Mutating a nanobody against DNA polymerase III subunit delta

The starting design is a 112-residue nanobody with no settled place on its target: the prediction cannot say with confidence how the two fit together. The target is DNA polymerase III subunit delta from Alphaproteobacteria, and the sequence used may be just one domain of it. Structures and outcomes here are computed rather than measured, with each effect coming from a comparison of predicted interfaces.

Target sequence: MSELFSLVAELRRPRLLIRAARAGLQEYNRNRDLKRLTRLADAPSPDRALRLLIEEEARIEATRKAGEAGYSLSRHIELLIAMMGELRLLPRPNGA

Starting nanobody: EVQLVESGGGLVQAGGSLRLSCVASGITLQRRNDAWYRQPPGNERDWVATIDDVGQTYADSVKGRFTVSRDNAKNTLYLQMNSLEPEDTATYYCWDSNRRIWGQGTLVTVSS

Backbone model:
């Protein structure tokens, strides 16, 4: 649980991407969005969803840094939105 | 002041049913991602179910047996638990993702 908070907090991404993702967070709905983003039949637990999203976001970030023609800005922002949304569903560690 | 208060727990025989309630004050549950978690004795809190404006999601271990719902007029989150098993014994908590707060919990004990 707490390692997921650390993993997300340590992400270094362009400020405009982070701002766009925060702006979209208010409209995030996991039952609408996660099946597409995780490619699962049903939306998974918040912990599993966040782990899958972190992996996919890392892959798309690599394509952004490499300048690959297949990079999708909109998909990258959607992944970041979902990561923030799922993190909000995780309870804070004890002692926080 | 914001509070979540769970109730409805108790002792029940395996195969039985219980309905848990979580009454919110100081916040509105409507249009939010709300969740039930449970903490079995001596274990970490496990996710049980989530509800939002579109629908509900459930942990694999409770699918088909538990139903989460929300009554916006009463500002109350519910968890209907059917076909209870001893493995469902836990303290059940509601969680609000916006304020990131817990209720105090309600104990469910399922006897074999």
């Amino acid at each position: 649980m707490s390692e997921l908070f650390s993993l997300v907090a340590e992400l270094r991404r362009p400020r405009l991407l982070i701002r766009a993702a925060r702006a979209g967070l208010q409209e995030y709905n996991r039952n609408r969005d996660l099946k597409r983003l995780t490619r699962l039949a049903d939306a998974p637990s918040p912990d599993r969803a966040l782990r899958l999203l972190i992996e996919e976001e890392a892959r798309i970030e690599a394509t952004r840094k490499a300048g690959e023609a297949g990079y999708s800005l909109s998909r990258h922002i959607e992944l970041l939105i979902a990561m923030m949304g799922e993190l909000r569903l995780l309870p804070r560690p004890n002692g926080a | 002041e914001v509070q979540l208060v769970e109730s409805g727990g108790g002792l029940v025989q395996a195969g039985g049913s219980l309905r848990l309630s979580c009454v919110a004050s100081g916040i509105t549950l409507q249009r939010r991602n709300d969740a039930w978690y449970r903490q079995p004795p001596g274990n970490e809190r496990d996710w049980v179910a989530t509800i939002d404006d579109v629908g509900q999601t459930y942990a694999d271990s409770v699918k088909g047996r538990f139903t989460v719902s929300r009554d916006n007029a009463k500002n109350t989150l519910y968890l209907q638990m059917n076909s209870l098993e001893p493995e469902d014994t836990a303290t059940y908590y509601c969680w609000d993702s916006n304020r990131r707060i817990w209720g105090q919990g309600t104990l469910v004990t399922v006897s074999s």

Residues are numbered sequentially along each chain, not by an antibody scheme. All mutations are in the nanobody, whose binding loops are CDR1, CDR2 and CDR3. Each mutant is made from the running best and compared with it, beginning with the starting design.

What happens when CDR2 takes Asp52→Leu, Gly55→Ser and Thr57→Arg? The predicted effect is negative. The loop loses an acid and a flexible glycine and gains a positive charge. Neither version docks convincingly, so contacts cannot explain the difference.

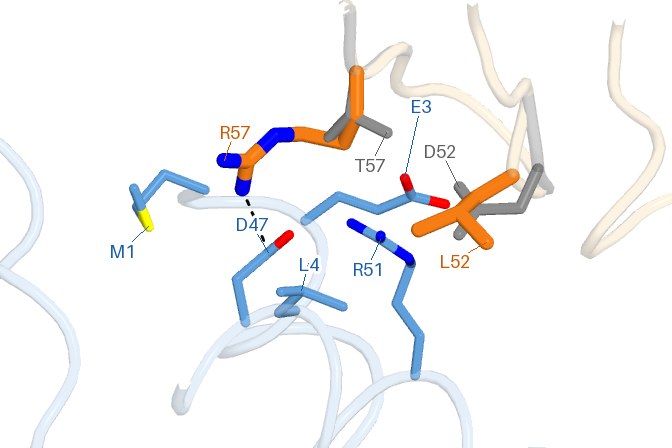
Thr57→Arg and Asp52→Leu, with the old binder laid onto the new pose, old side chains in gray, new ones in orange, and target Met1, Glu3, Leu4, Asp47 and Arg51 in blue. Throughout, dashed lines are the polar contacts of just the one model drawn; a bond that most other predictions lack is treated as absent in the text.

How does Thr57→Trp in CDR2 fare alongside Trp95→Ala and Asn98→Asp in CDR3? This mutant is disfavored by the calculation. One loop gains a large aromatic ring while the other loses one and picks up a negative charge. The placement stays uncertain, and no single mutation can be blamed.

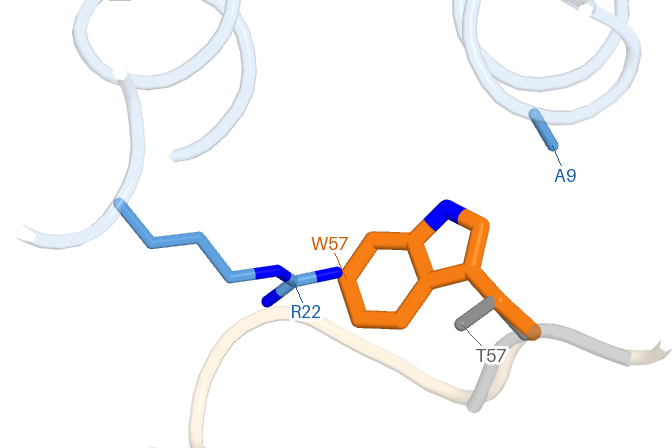
Thr57→Trp with target Ala9 and Arg22, the old binder laid onto the new pose.

What does Asn98→Pro do alone? It is predicted to be neutral, and the starting design stays. Proline restricts the backbone and can stiffen a loop, but putting one here in CDR3 leaves the nanobody without a definite site.

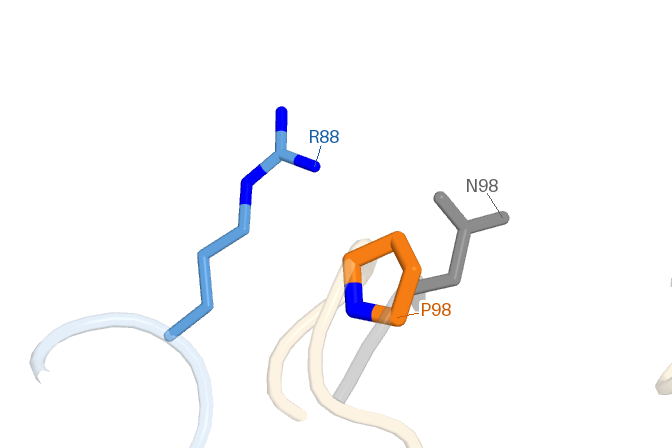
Asn98→Pro, shown with target Arg88.

What about Gly55→Arg with Thr57→Gln? The pair is predicted to be deleterious. Both mutations put longer polar side chains on CDR2, but there is no trustworthy pose before or after from which to read a cause.

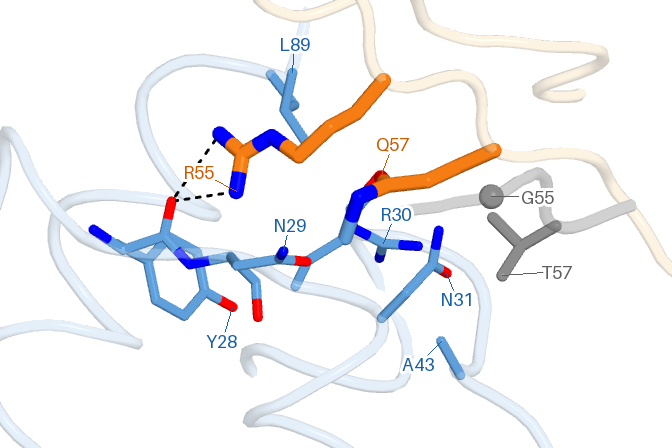
Thr57→Gln and Gly55→Arg with target Tyr28, Asn29, Arg30, Asn31, Ala43 and Leu89.

Where do Thr57→Tyr, Trp95→Leu and Ser97→Glu lead? The calculation disfavors them, so the starting design remains the running best. CDR2 gains a ring, while CDR3 trades its tryptophan for a smaller hydrophobic group and adds an acid. The complex is again too uncertain to interpret.

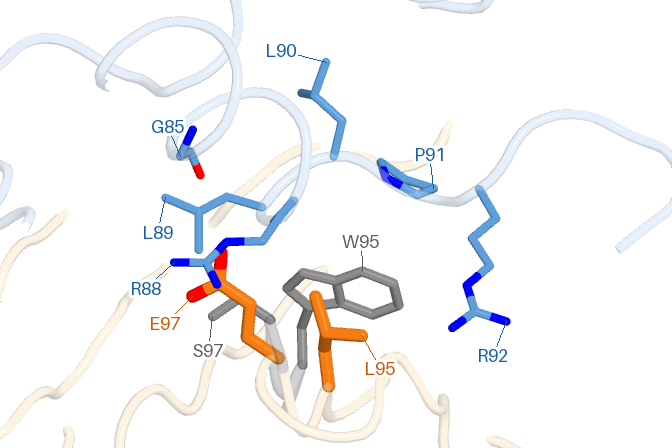
Trp95→Leu and Ser97→Glu with target Gly85 and Arg88 through Arg92.

What comes of Arg100→Asn in CDR3? It is predicted to be beneficial and becomes the running best. The nanobody now takes a definite position, with its Asn100 lying against target Arg92 and hydrogen bonding to that residue's backbone.

A plausible reading is that the old arginine was a poor neighbor for a target stretch that already carries the positive charges of Arg88 and Arg92. Asparagine is neutral, and its short amide side chain is well suited to bonding with an exposed backbone.

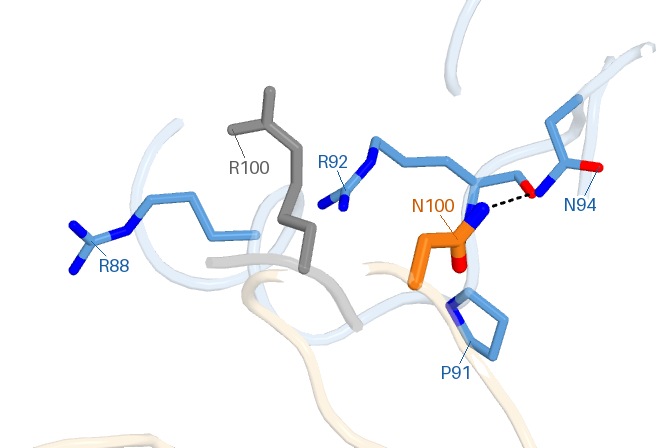
Arg100→Asn with target Arg88, Pro91, Arg92 and Asn94.

With Asn100 in place, what do Gln56→Pro in CDR2 and Asn98→Glu in CDR3 do? Their predicted effect is positive, and both are carried forward. The nanobody's Gln56 only grazes target Asn31, whereas Pro56 makes a backbone hydrogen bond to it. Position 98 goes the other way, from a backbone hydrogen bond with target Arg92 to a faint contact.

Proline may hold CDR2 in a shape that presents its backbone carbonyl to the target. Glutamate could suit the positive surroundings, although no salt bridge appears. The two arrive together, so neither gets the credit alone.

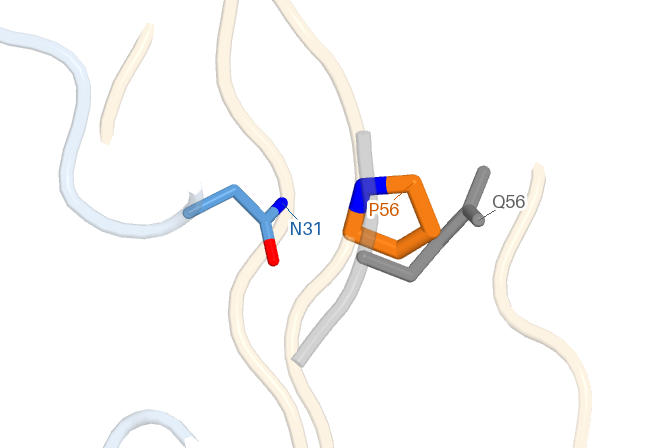
Gln56→Pro, shown with target Asn31.

How does this design respond to Thr57→Tyr and Trp95→Leu? The mutant is strongly disfavored by the calculation. In the running best, Thr57 hydrogen bonds to target Arg30 and rests against both Arg30 and Asn31, while the nanobody's Trp95 covers target Leu89, Leu90 and Pro91. After the mutations, no reliable pose remains.

Tyrosine may be too bulky for the threonine's place, and leucine offers much less surface than tryptophan to a hydrophobic patch. Either could account for the loss.

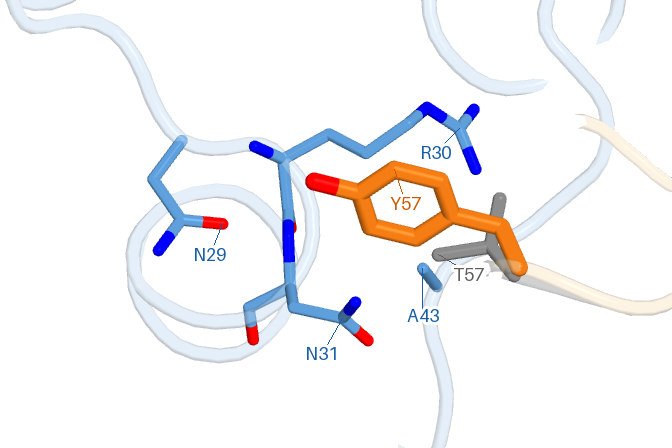
Thr57→Tyr laid onto the earlier design's pose, with target Asn29, Arg30, Asn31 and Ala43.

What is the effect of Gly55→Tyr, Pro56→Ile and Trp95→Glu? It is predicted to be severely deleterious, and the docking becomes uncertain. Beforehand, the nanobody's Gly55 brushes target Asn31 and its Pro56 bonds to the same residue, so CDR2 is gaining bulk right at the interface. In CDR3, a charged group replaces the ring over target Leu89, Leu90 and Pro91. Burying a charge against nonpolar side chains is usually costly, though this mutant cannot separate that cost from the others.

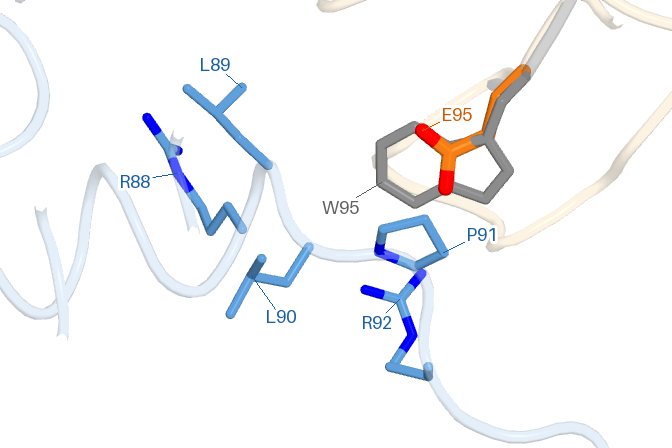
Trp95→Glu laid onto the earlier design's pose, with target Arg88 through Arg92.

What happens with Thr57→Ser by itself? The calculation sees little difference, and the running best keeps threonine. Serine retains the hydroxyl and the hydrogen bond to target Arg30, but lacks the methyl group and loses the close fit against target Arg30 and Asn31. This suggests that the hydrogen bond matters more here than the extra packing.

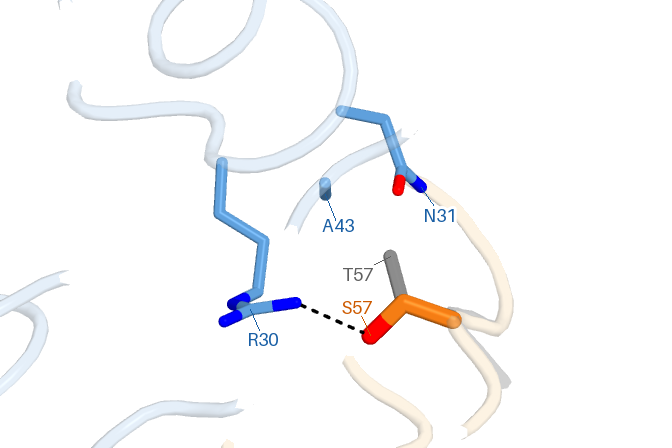
Thr57→Ser with target Arg30, Asn31 and Ala43.

And Ser97→Lys in CDR3? The predicted effect is large and negative. The nanobody's Ser97 makes a backbone hydrogen bond to target Arg92, and with lysine the complex is no longer well defined. Lysine has the same backbone atoms, so the trouble presumably lies in its length, or in bringing a positive charge toward target Arg88 and Arg92. A residue that binds through its backbone can still have tight limits on its side chain.

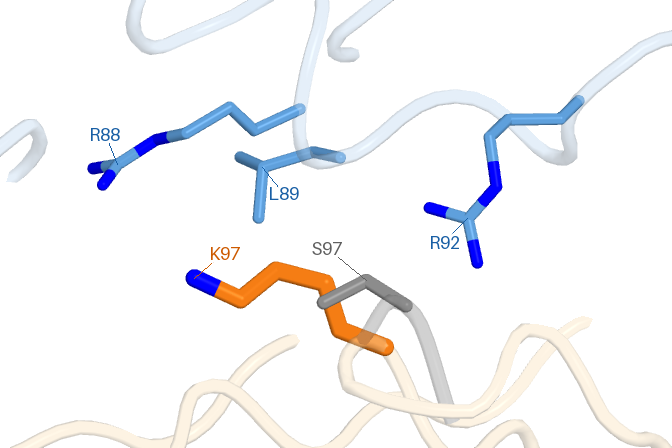
Ser97→Lys with target Arg88, Leu89 and Arg92.

How does Trp95→Val fare as a single mutation? It is heavily disfavored by the calculation. The broad contact with target Leu89, Leu90 and Pro91 gives way to an unsettled pose, and this time position 95 alone is responsible. Valine is hydrophobic too, so that property is evidently not enough. The patch probably needs the wide, flat indole of tryptophan to span it.

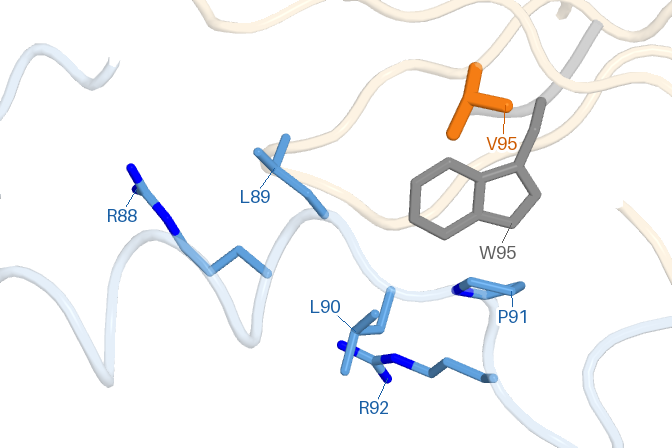
Trp95→Val with target Arg88, Leu89, Leu90, Pro91 and Arg92.

What if CDR3 takes Ser97→Asp, Arg99→Lys and Asn100→Ala at once? The combination is predicted to be highly deleterious. All three original residues meet target Arg92: the serine through a backbone hydrogen bond, the arginine only marginally, and the asparagine through both packing and a hydrogen bond. The mutant cannot be placed with confidence. Alanine has no amide to offer, which is one likely cost, and adding an acid near the target's arginine does not rescue the set.

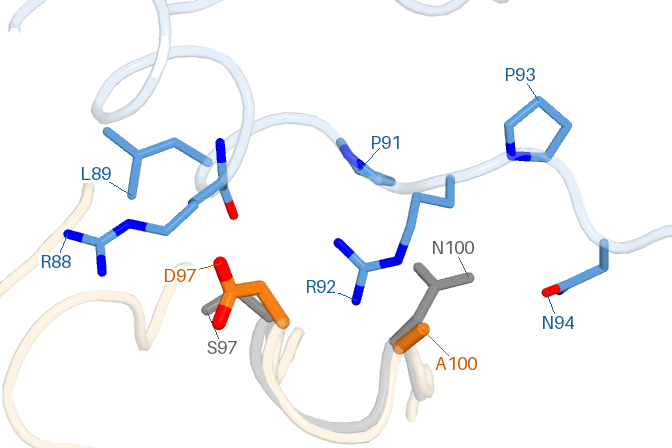
Asn100→Ala and Ser97→Asp laid onto the earlier design's pose, with target Arg88, Leu89 and Pro91 through Asn94.

What do Pro56→Lys and Glu98→Leu bring? Their predicted effect is negative. Lys56 only skims target Asn31, without the backbone hydrogen bond that proline makes, while Leu98 stays as loosely associated with target Arg92 as the glutamate. Elsewhere, nanobody Thr50 stops packing against target Leu89, and nanobody Thr57 against target Arg30. The pattern suggests a loosening around CDR2, although the lost negative charge at position 98 may contribute.

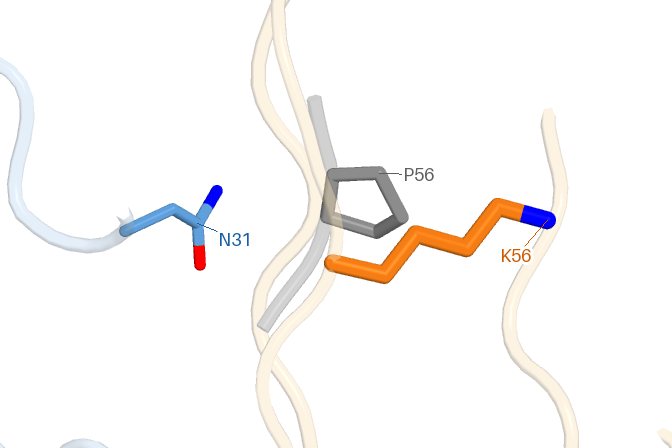
Pro56→Lys, shown with target Asn31.

How about Arg32→Ser in CDR1, together with Trp95→Phe and Asn100→Ile? The calculation disfavors this mutant by a wide margin and finds no dependable pose. The nanobody's Arg32 has no consistent contact with the target, so suspicion falls on the other two positions. Phenylalanine offers a smaller ring to the target's hydrophobic patch, and isoleucine's side chain cannot hydrogen bond to the backbone of target Arg92. Whether phenylalanine alone would be tolerated remains open.

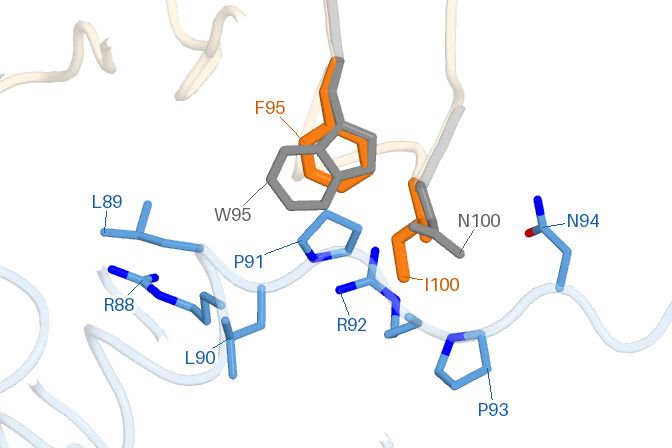
Trp95→Phe and Asn100→Ile laid onto the earlier design's pose, with target Arg88 through Asn94.

What does Asn100→His do on its own? It is predicted to be strongly deleterious. Where asparagine nestles against target Arg92 and bonds to its backbone, histidine leaves the nanobody's position in doubt. Histidine can form hydrogen bonds too, but its ring is larger and holds its polar atoms differently. The site appears to depend on asparagine's particular size and geometry.

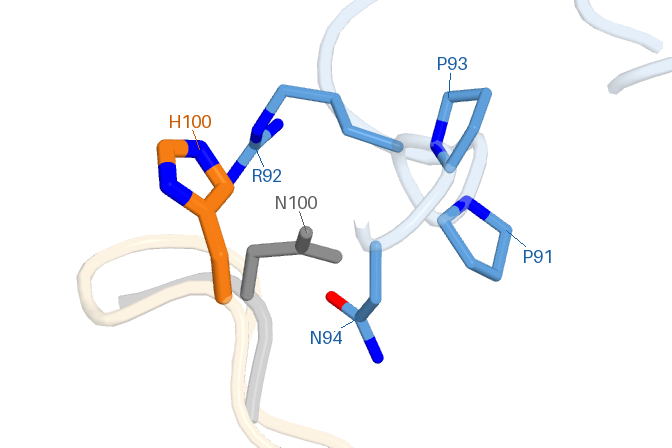
Asn100→His laid onto the earlier design's pose, with target Pro91, Arg92, Pro93 and Asn94.

What follows from Asn33→Glu in CDR1? The predicted effect is sharply negative. The nanobody's Asn33 sits against target Leu89, and with glutamate the prediction no longer settles on an arrangement. A longer, charged side chain is probably hard to fit beside that leucine, even with the positive target Arg88 next door.

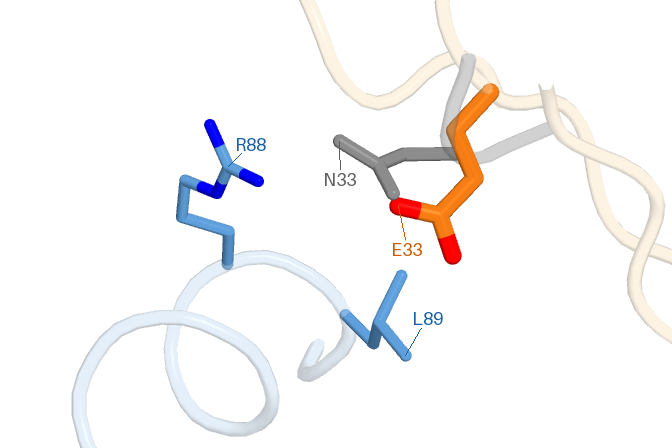
Asn33→Glu laid onto the earlier design's pose, with target Arg88 and Leu89.

How do Asp53→Gly, Gly55→Asn and Thr57→Ser work together in CDR2? They are favored by the calculation, and all three enter the running best. Position 53 has no lasting target contact before or after. Position 55 shifts its light touch from target Asn31 to Asn29, while nanobody Val54 loses its packing against that same Asn29. Ser57 keeps the hydrogen bond to target Arg30 and lies against it, but no longer against target Asn31.

These contacts do not explain the gain. Since the serine alone is predicted to be neutral, the benefit may come from moving the flexible glycine along the loop, from removing the acid, or from the combination.

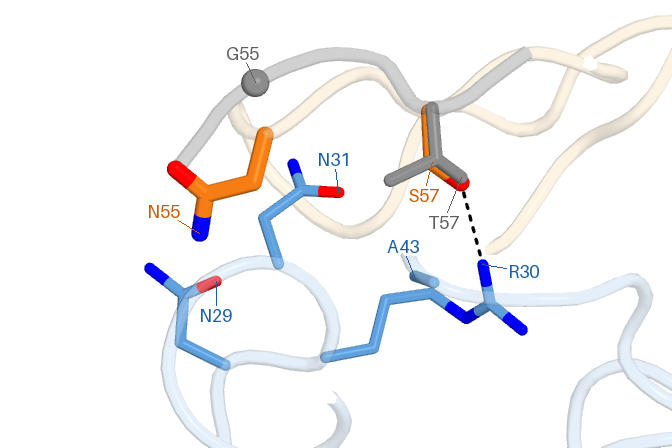
Thr57→Ser and Gly55→Asn with target Asn29, Arg30, Asn31 and Ala43.

What follows from Asn33→Ala in CDR1? It is predicted to be highly beneficial and becomes the running best. Alanine hardly reaches target Leu89, which the asparagine presses against. Elsewhere, nanobody Trp47 gains packing against target Pro44. Nanobody Thr50 loses its packing against target Leu89, and nanobody Glu98 loses a backbone hydrogen bond that it makes to target Arg92 in the preceding design.

The design therefore improves while making less contact at the mutated site. Given that glutamate is so disfavored here, a reasonable inference is that space beside the target's leucine is tight and unfriendly to polar groups. A small nonpolar residue may let the whole nanobody settle more comfortably.

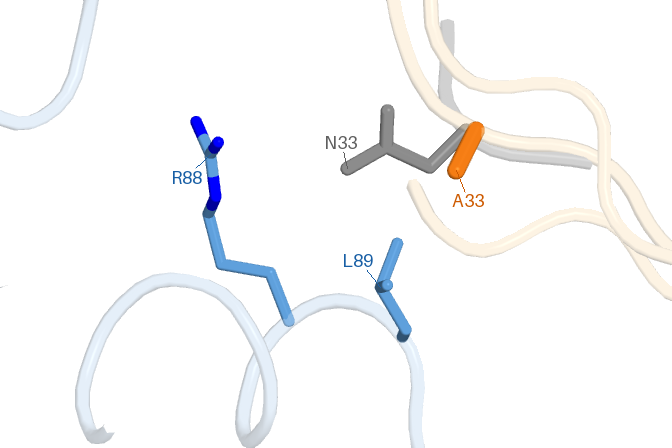
Asn33→Ala with target Arg88 and Leu89.

That mutant is the best design overall. It carries Asn33→Ala, Asp53→Gly, Gly55→Asn, Gln56→Pro, Thr57→Ser, Asn98→Glu and Arg100→Asn. The calculation favors it greatly over the start, and its interface is predicted with confidence, though whether it really binds is unknown.

Final nanobody: EVQLVESGGGLVQAGGSLRLSCVASGITLQRRADAWYRQPPGNERDWVATIDGVNPSYADSVKGRFTVSRDNAKNTLYLQMNSLEPEDTATYYCWDSERNIWGQGTLVTVSS

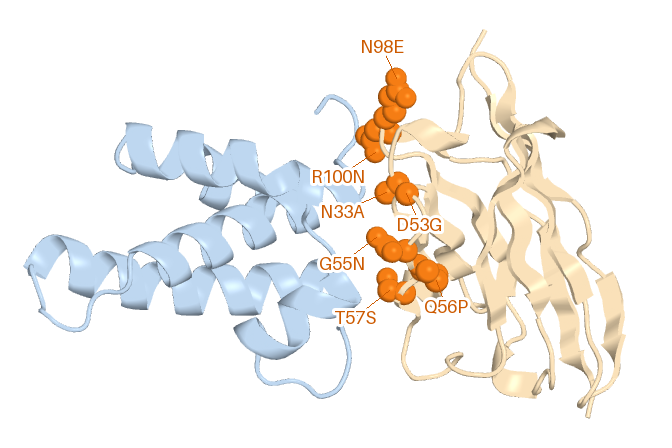
The whole final complex, with the target in pale blue, the nanobody in pale orange and the side chains that differ from the start as orange spheres.

So what does this target want from a binder? The predictions favor an interface built around the target's Leu89 to Arg92, where a helix runs into a loop. The nonpolar part of that stretch takes large aromatic side chains: nanobody Trp95 spans target Leu89, Leu90 and Pro91, and the nanobody's framework residues Tyr37 and Trp102 also close around that proline. Nanobody Asp52 adds packing against target Leu89. Target Arg92 is held by hydrogen bonds involving backbone atoms, and the favored partners are small, neutral and polar, namely the nanobody's Ser97 and Asn100.

At target Arg30 and Asn31, the predictions favor a CDR2 with Pro56 for its backbone hydrogen bond and a small hydroxyl side chain, serine or threonine, at position 57. The framework extends the interface, with its Trp47 lying along target Pro44, Ser45 and Pro46 and its Lys63 forming a salt bridge to target Asp42. Nanobody Asp60 sits near that same acid, a possible repulsion that no mutant tests.

The predictions argue against shrinking the nanobody's Trp95, placing a long positive side chain at position 97 or 100, or exchanging Asn100 even for another hydrogen bonder such as histidine. Larger residues at position 57 appear only in disfavored mutants, though always alongside other mutations. At position 33 they favor little alanine over asparagine or glutamate, apparently because target Leu89 needs the room.